# Nanobody substitutions against bacterial arsenate reductase

The target was bacterial arsenate reductase: MSVVLYHNPDCSKSRALKSALEDRGQSFSVISYLQTPLSRSEILAVIGLLTEPPGAMVRKDRRFSELELDPSQYGEKASAENVADLLVDHPELMQRPILRGGHRAAIGRPLEQALDLL

Starting nanobody, numbered sequentially along the chain: QVQLQESGGGLVQAGGSLRLSCAASGNTSNILNMGWYRQAPGKEREFVASIVAGVVTFYADSVKGRFTISRDNAKNTVYLQMNSLKPEDTAVYYCAVASRGPLGSEEFADYWGQGTQVTVSS

In silico complex, binder last:
Amino acid sequence: MSVVLYHNPDCSKSRALKSALEDRGQSFSVISYLQTPLSRSEILAVIGLLTEPPGAMVRKDRRFSELELDPSQYGEKASAENVADLLVDHPELMQRPILRGGHRAAIGRPLEQALDLL
Amino acid sequence: QVQLQESGGGLVQAGGSLRLSCAASGNTSNILNMGWYRQAPGKEREFVASIVAGVVTFYADSVKGRFTISRDNAKNTVYLQMNSLKPEDTAVYYCAVASRGPLGSEEFADYWGQGTQVTVSS
């Protein structure tokens, strides 16, 4: 079974999860999603494997505000299609890290949430 | 509220094929995952296949290569094409949908159909 880490090396929590996987001797592959962007289909697959609502994949940070996006459209009731469309165009807004294994995925915030997949 | 109606079950000889359908009606606007479970007599209900947003598919290992799931988004209908059927595939097949969460885990299924019987004779 392949384990995939969706990784941003500039993110401390993403680096922490990567280190935790290495320390456990866990075999995994890394997708640096800002360098190798996810397709719409891959984003939808991740959304469908998460237990959080689709809007949890959208970071509501300074960049989100600069884009003048409506936070209510990316909250608890956000559609998977709208989230995927946003993240195709703005991968910098994707929440990270994300760990995918088998038919499940988890956002590594906190880190233990992702490690519990293993 | 969502209602699910399965059809296409029946009796078939081993090696044969069946196509199941499940039509969703009601408030279907936020259905992300559609899929199938099955339950054989005396066994726990088990995951068979699911499709995310009409595009991305997942299969139980026991059915990979033999079963194909697809979805018609305009009709809110999911199909399960079952080829090379074996007696071990005999079960009641249930349609399930989820607005979020993987259908490989029953707890995330928001709605279930009534089930359709598939019987594969040797």
């Amino acid at each position: 079974m392949s384990v995939v880490l969706y990784h941003n090396p500039d993110c401390s929590k993403s680096r922490a999860l990567k280190s935790a996987l290495e320390d456990r001797g866990q075999s995994f592959s890394v997708i640096s999603y800002l360098q190798t962007p996810l397709s719409r289909s891959e984003i939808l697959a991740v959304i469908g494997l998460l237990t959080e609502p689709p809007g949890a994949m959208v970071r509501k940070d300074r960049r989100f505000s600069e884009l003048e996006l409506d936070p209510s459209q990316y909250g608890e009731k956000a559609s998977a299609e709208n989230v995927a469309d946003l993240l195709v165009d703005h991968p910098e807004l994707m929440q990270r890290p994300i760990l995918r294994g088998g038919h499940r995925a988890a956002i590594g915030r906190p880190l233990e949430q992702a490690l519990d997949l293993l | 509220q969502v209602q699910l109606q399965e059809s296409g079950g029946g009796l078939v000889q081993a090696g044969g094929s069946l196509r199941l359908s499940c039509a969703a009606s009601g408030n279907t606007s936020n259905i992300l995952n559609m899929g199938w479970y099955r339950q054989a007599p005396g066994k726990e209900r088990e995951f068979v296949a699911s499709i995310v947003a009409g595009v991305v598919t997942f299969y139980a290992d026991s059915v990979k290569g033999r079963f194909t799931i697809s979805r018609d988004n305009a009709k809110n209908t999911v199909y399960l094409q079952m080829n090379s059927l074996k007696p071990e595939d005999t079960a009641v097949y249930y349609c399930a949908v989820a607005s979020r969460g993987p259908l490989g885990s029953e707890e995330f299924a928001d709605y279930w159909g009534q089930g359709t019987q598939v019987t594969v004779s040797s």

All structures, and all judgments of whether binding rose, fell or held steady, came from computation rather than measurement.

## CDR2 and the CDR3 backbone

The first variant put isoleucine in place of the binder's Val55, which grazed target Ser41, and tyrosine in place of Gly101, whose backbone hydrogen-bonded to that of target Leu50. Predicted affinity was far lower. No reliable pose emerged; a ring may not fit where glycine lay against the target, though either substitution could have been responsible.

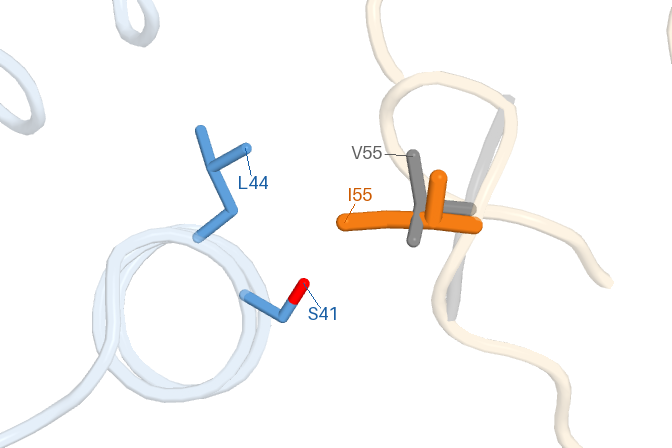
Isoleucine in place of Val55 near target Ser41 and Leu44, with old side chains gray, new ones orange and target residues blue. In every panel, a dashed line is a polar contact in that particular model; a bond that most other predictions lack is treated as absent in the text.

Isoleucine in place of the binder's Pro102 altered a contact with target Leu49. This was expected to reduce affinity sharply, and the model could not settle on a complex. Since isoleucine is also hydrophobic, proline's compact ring or its restraint on the loop probably mattered.

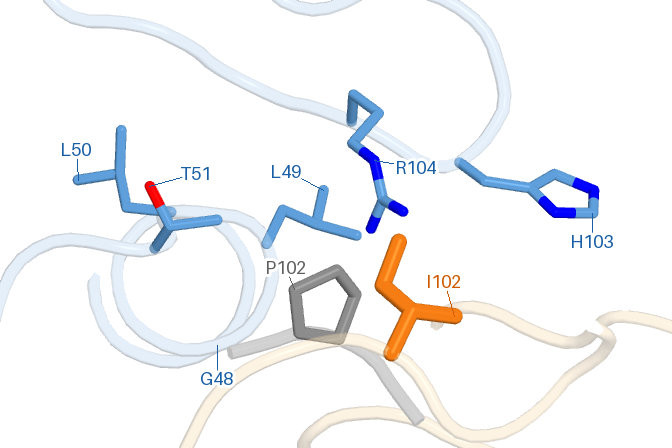
Isoleucine in place of Pro102, with target Leu49, Thr51 and His103.

Next came threonine in place of the binder's Asn33, which hydrogen-bonded to the backbone of target Gly48, and again tyrosine in place of Gly101, the partner of target Leu50. The variant was much less likely to bind, by the model. Its placement was uncertain, and both backbone bonds may have been disturbed.

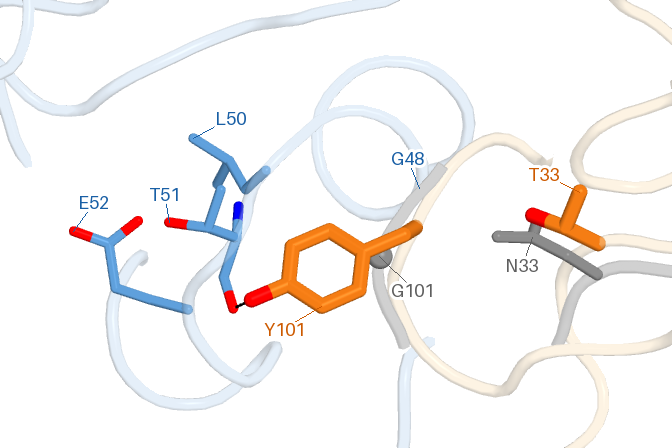
Threonine in place of Asn33 and tyrosine in place of Gly101, with target Gly48 and Leu50.

## CDR2 and the target helices

Aspartate went in place of the binder's Tyr59, which only brushed target His103. Predicted affinity was about the same, and the starting design remained the incumbent. Aspartate brushed His103 too, suggesting that this position contributed little.

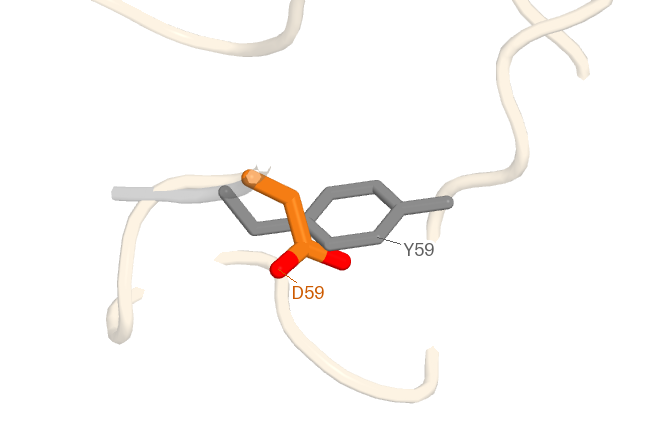
Aspartate in place of Tyr59, with no target residue near enough to be drawn.

Another variant had arginine in place of the binder's Val56, which rested on target Ser41 and Ala45, and histidine in place of Phe108, which lay against target Thr51. The pair was predicted to diminish binding. His108 kept the Thr51 contact, and binder Leu32, Asn33 and Val52 gained packing. Arg56, however, sat near the target's Arg100, so repulsion between like charges was a plausible cause.

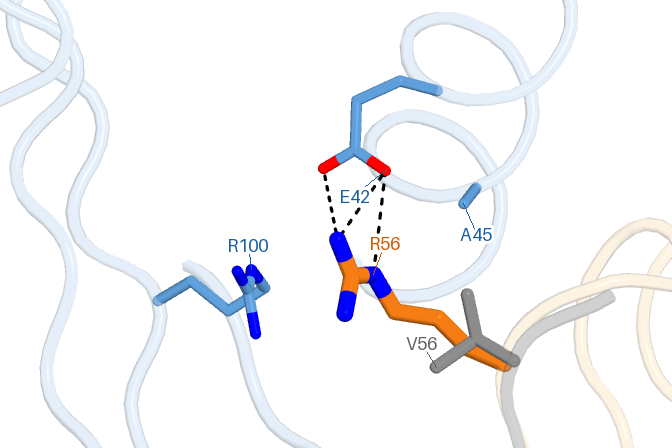
Arginine in place of Val56, with target Glu42, Ala45 and Arg100.

Glutamine was then put in place of both the binder's Asn33, bonded to the target's Gly48 backbone, and Ala53, packed against target Leu44. Predicted affinity was higher, and this variant became the incumbent. Gln33 kept the hydrogen bond, while Gln53 lay against target Ala80. Binder Val56 gained target Leu44, Phe58 gained target Ala45, and binder Arg100 bonded to the backbone of target Thr51, although Gly101 lost its bond to Leu50. The nanobody seemed to have seated itself more favorably, but neither glutamine could be credited alone.

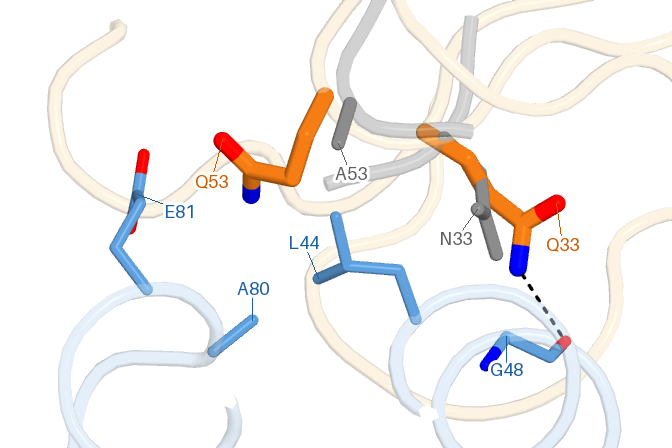
Glutamine in place of Asn33 and Ala53, with target Leu44, Gly48, Ala80 and Glu81.

On this incumbent, phenylalanine went in place of Val56, which covered target Ser41, Leu44 and Ala45, and leucine in place of Phe58, which covered target Ala45 and Leu49. Predicted affinity fell steeply. No dependable pose was found; enlarging one side chain while shrinking the other may have spoiled the fit to the helix.

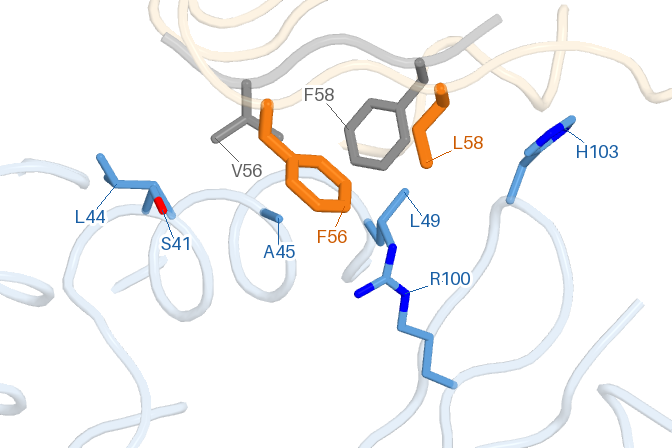
Phenylalanine in place of Val56 and leucine in place of Phe58, with target Ser41, Leu44, Ala45 and Leu49.

## Around target Ile47 and Gly48

Tyrosine in place of the binder's Gly101, now only skimming target Gly48, Leu50 and Thr51, was tried by itself. It was predicted to diminish binding greatly. The complex was unresolved, but this substitution alone sufficed, probably because the loop needed glycine's small size or flexibility.

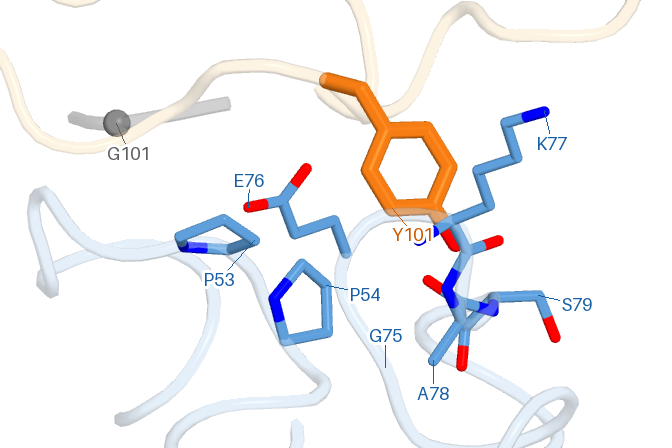
Tyrosine in place of Gly101, overlaid on the incumbent's pose, with target Pro53, Pro54 and Gly75 to Ser79.

The next variant carried arginine in place of the binder's Leu32, which packed against target Ile47, and histidine in place of Tyr59, at the fringe of target His103. By the model, it was far less likely to bind and had no clear pose. Given the earlier tolerance at position 59, a charge at a hydrophobic contact was the likelier cause.

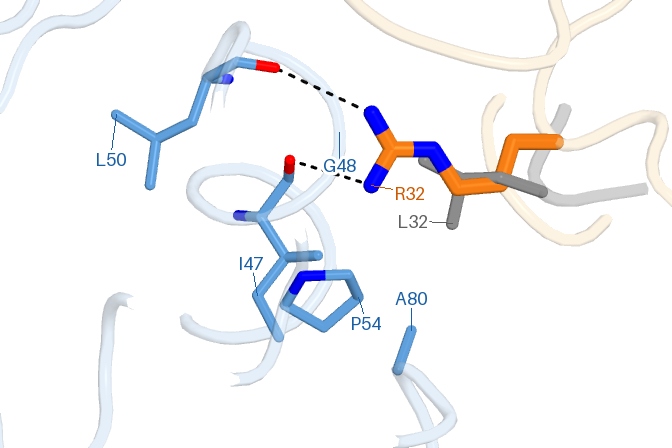
Arginine in place of Leu32, with target Ile47, Gly48 and Ala80.

Valine in place of the binder's Gln33, bonded to target Gly48, was combined with alanine in place of Gln53, which touched target Ala80. Predicted affinity was much lower. Val33 merely packed on Gly48, and Ala53 returned to Leu44. Binder Leu32 gained target Gly48 and Ala80, and Phe58 traded target Ala45 for His103, while Val56 lost Ser41 and Leu44. Losing the hydrogen bond may have let CDR2 slip along the helix.

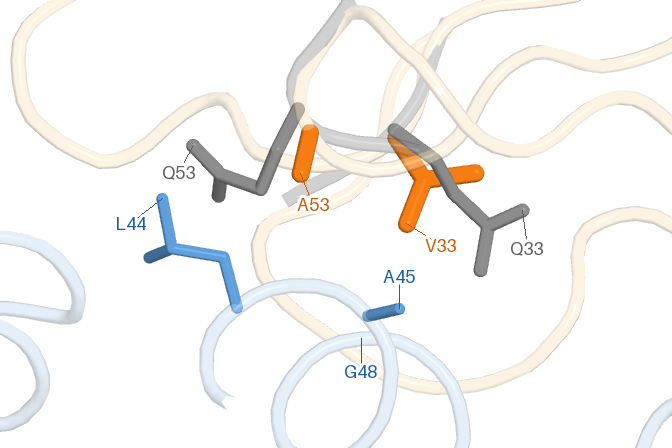
Valine in place of Gln33 and alanine in place of Gln53, with target Leu44, Ala45 and Gly48.

Leucine in place of the binder's Gln33 tested the partner of target Gly48 on its own. It was expected to reduce affinity severely, and no trustworthy pose resulted. Leucine is roughly glutamine's size but has no side-chain hydrogen-bond donor, which pointed to the amide as the essential feature.

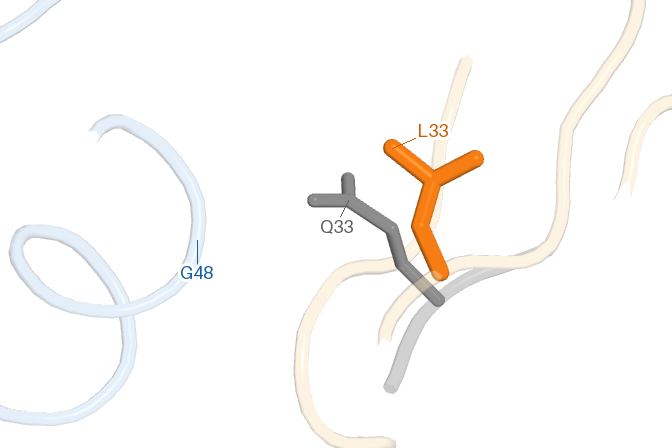
Leucine in place of Gln33, with target Gly48.

## The CDR1 and CDR3 flanks

Serine went in place of the binder's Gly104, which had no steady target contact, and glutamate in place of Ser105, which hydrogen-bonded to target Arg104. Predicted affinity was far lower, with no well-defined complex. Glutamate might have paired with the arginine, so the contacts did not explain this; the loop's shape may have changed.

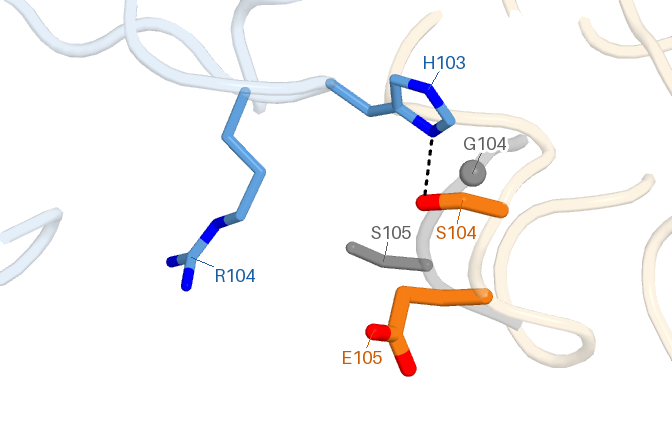
Serine in place of Gly104 and glutamate in place of Ser105, with target His103 and Arg104.

A further variant had phenylalanine in place of the binder's Leu32, on target Ile47, and methionine in place of Gly101, beside target Gly48, Leu50 and Thr51. These were predicted to diminish binding markedly. The model could not place the nanobody confidently, and added bulk at either position might have crowded the interface.

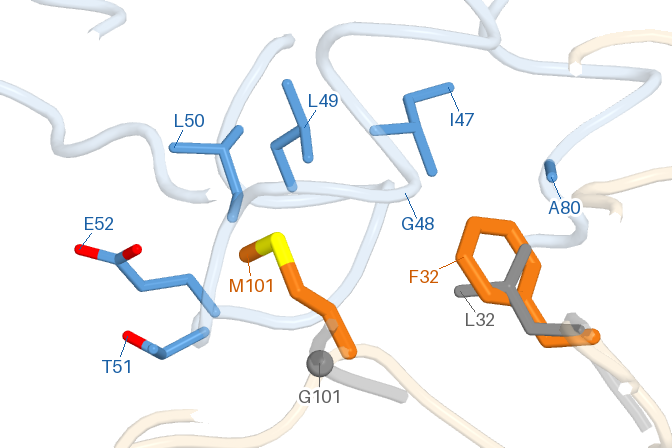
Phenylalanine in place of Leu32 and methionine in place of Gly101, with target Ile47 to Glu52 and Ala80.

Glutamate in place of the binder's Leu32, the partner of target Ile47, accompanied asparagine in place of Tyr59, near target His103. This variant was much less likely to bind, by the model, and its pose was indeterminate. As with arginine, a charged side chain probably suited Ile47 poorly, though the substitution was not isolated.

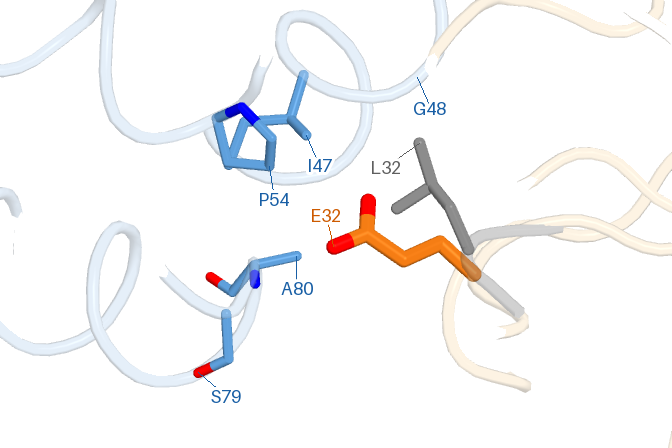
Glutamate in place of Leu32, with target Ile47, Gly48 and Ala80.

Arginine in place of the binder's Gly101, close to target Gly48, Leu50 and Thr51, came with leucine in place of Phe108, which rested on Thr51. A large drop in affinity was predicted. No convincing pose remained, consistent with position 101 having little room, although the lost aromatic ring could also have contributed.

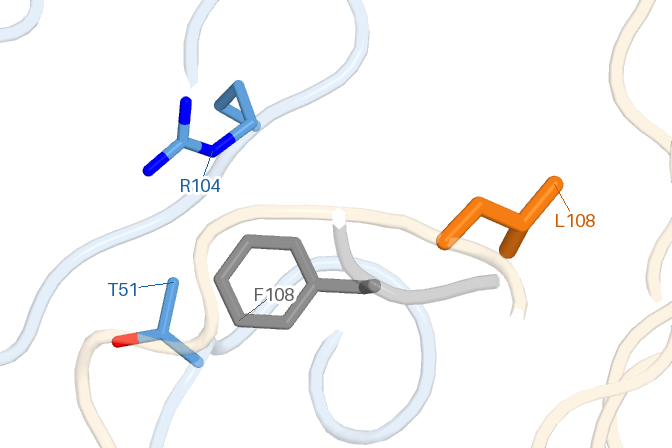
Leucine in place of Phe108, with target Thr51 and Arg104.

Serine went in place of the binder's Arg100, which bonded to the target's Thr51 backbone and packed on its Pro53, and valine in place of Pro102, which touched target Leu49 and Thr51. The pair was expected to reduce affinity greatly and gave no reliable complex. Serine probably lacked arginine's reach, and valine, like isoleucine, could not reproduce proline's restraint.

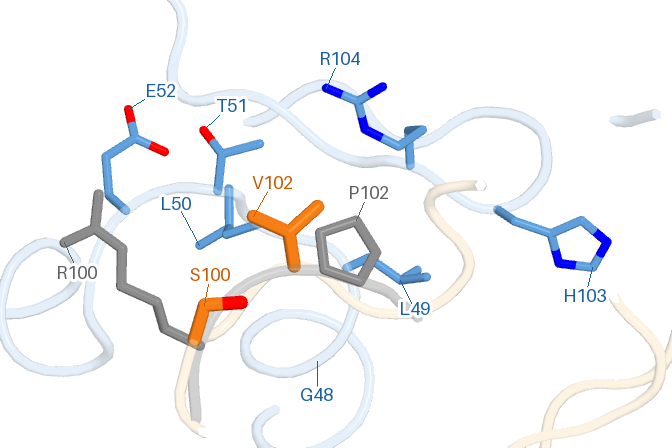
Serine in place of Arg100 and valine in place of Pro102, with target Leu49, Thr51 and Glu52.

## CDR2 beside target Leu44

Alanine in place of the binder's Gln53, which lay against target Ala80, was tried with Gln33 retained. It was expected to enhance affinity, and the variant became the incumbent. Ala53 packed against target Leu44 and Glu81, where a methyl group apparently fitted better than a long polar chain. This suggested that Gln33 had driven the paired glutamines' predicted gain, and that Val33 had caused the loss when combined with Ala53.

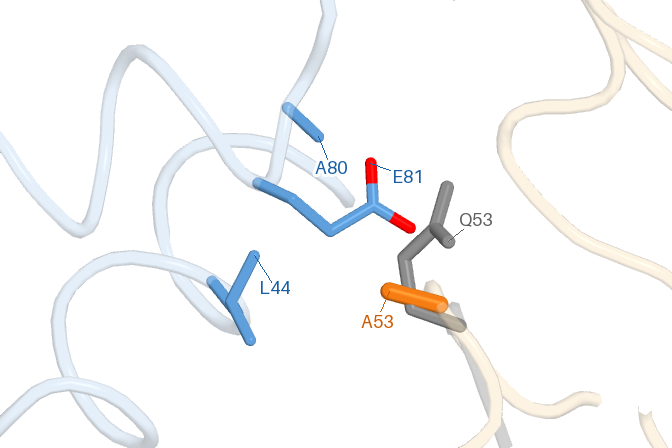
Alanine in place of Gln53, with target Leu44, Ala80 and Glu81.

## What the target wants

The best design differed from the start only by glutamine in place of Asn33. Its predicted affinity was far higher, and its interface was modelled with moderate confidence.

Final nanobody: QVQLQESGGGLVQAGGSLRLSCAASGNTSNILQMGWYRQAPGKEREFVASIVAGVVTFYADSVKGRFTISRDNAKNTVYLQMNSLKPEDTAVYYCAVASRGPLGSEEFADYWGQGTQVTVSS

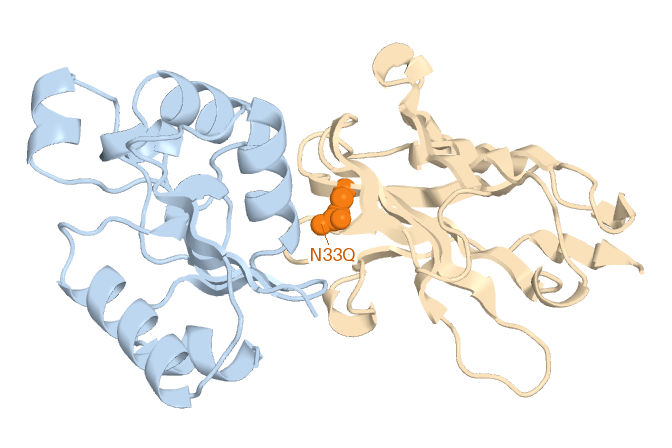
The final complex, with the target pale blue, the binder pale orange and the side chain differing from the start as orange spheres.

The predictions favored an amide at binder position 33 to hydrogen-bond with the target's Gly48 backbone, with glutamine preferred, perhaps for its longer reach. Around it they favored closely fitted nonpolar side chains: Leu32 on target Ile47, Val52 on Gly48, a small Ala53 on Leu44 and Glu81, and Val55, Val56 and Phe58 along the target surface formed by Ser41, Leu44, Ala45 and Leu49.

In CDR3, they favored keeping the long Arg100 against target Thr51 and Pro53, glycine at 101, proline at 102 against target Leu49, and Phe108 on Thr51.

The clearest things to avoid were a nonpolar residue at binder position 33, bulk at 101 and replacement of Pro102. Charge at 32, positive charge at 56 near the target's Arg100, and changes at 104 and 105 were also disfavored, though only tested in pairs. Position 59 tolerated aspartate without predicted benefit.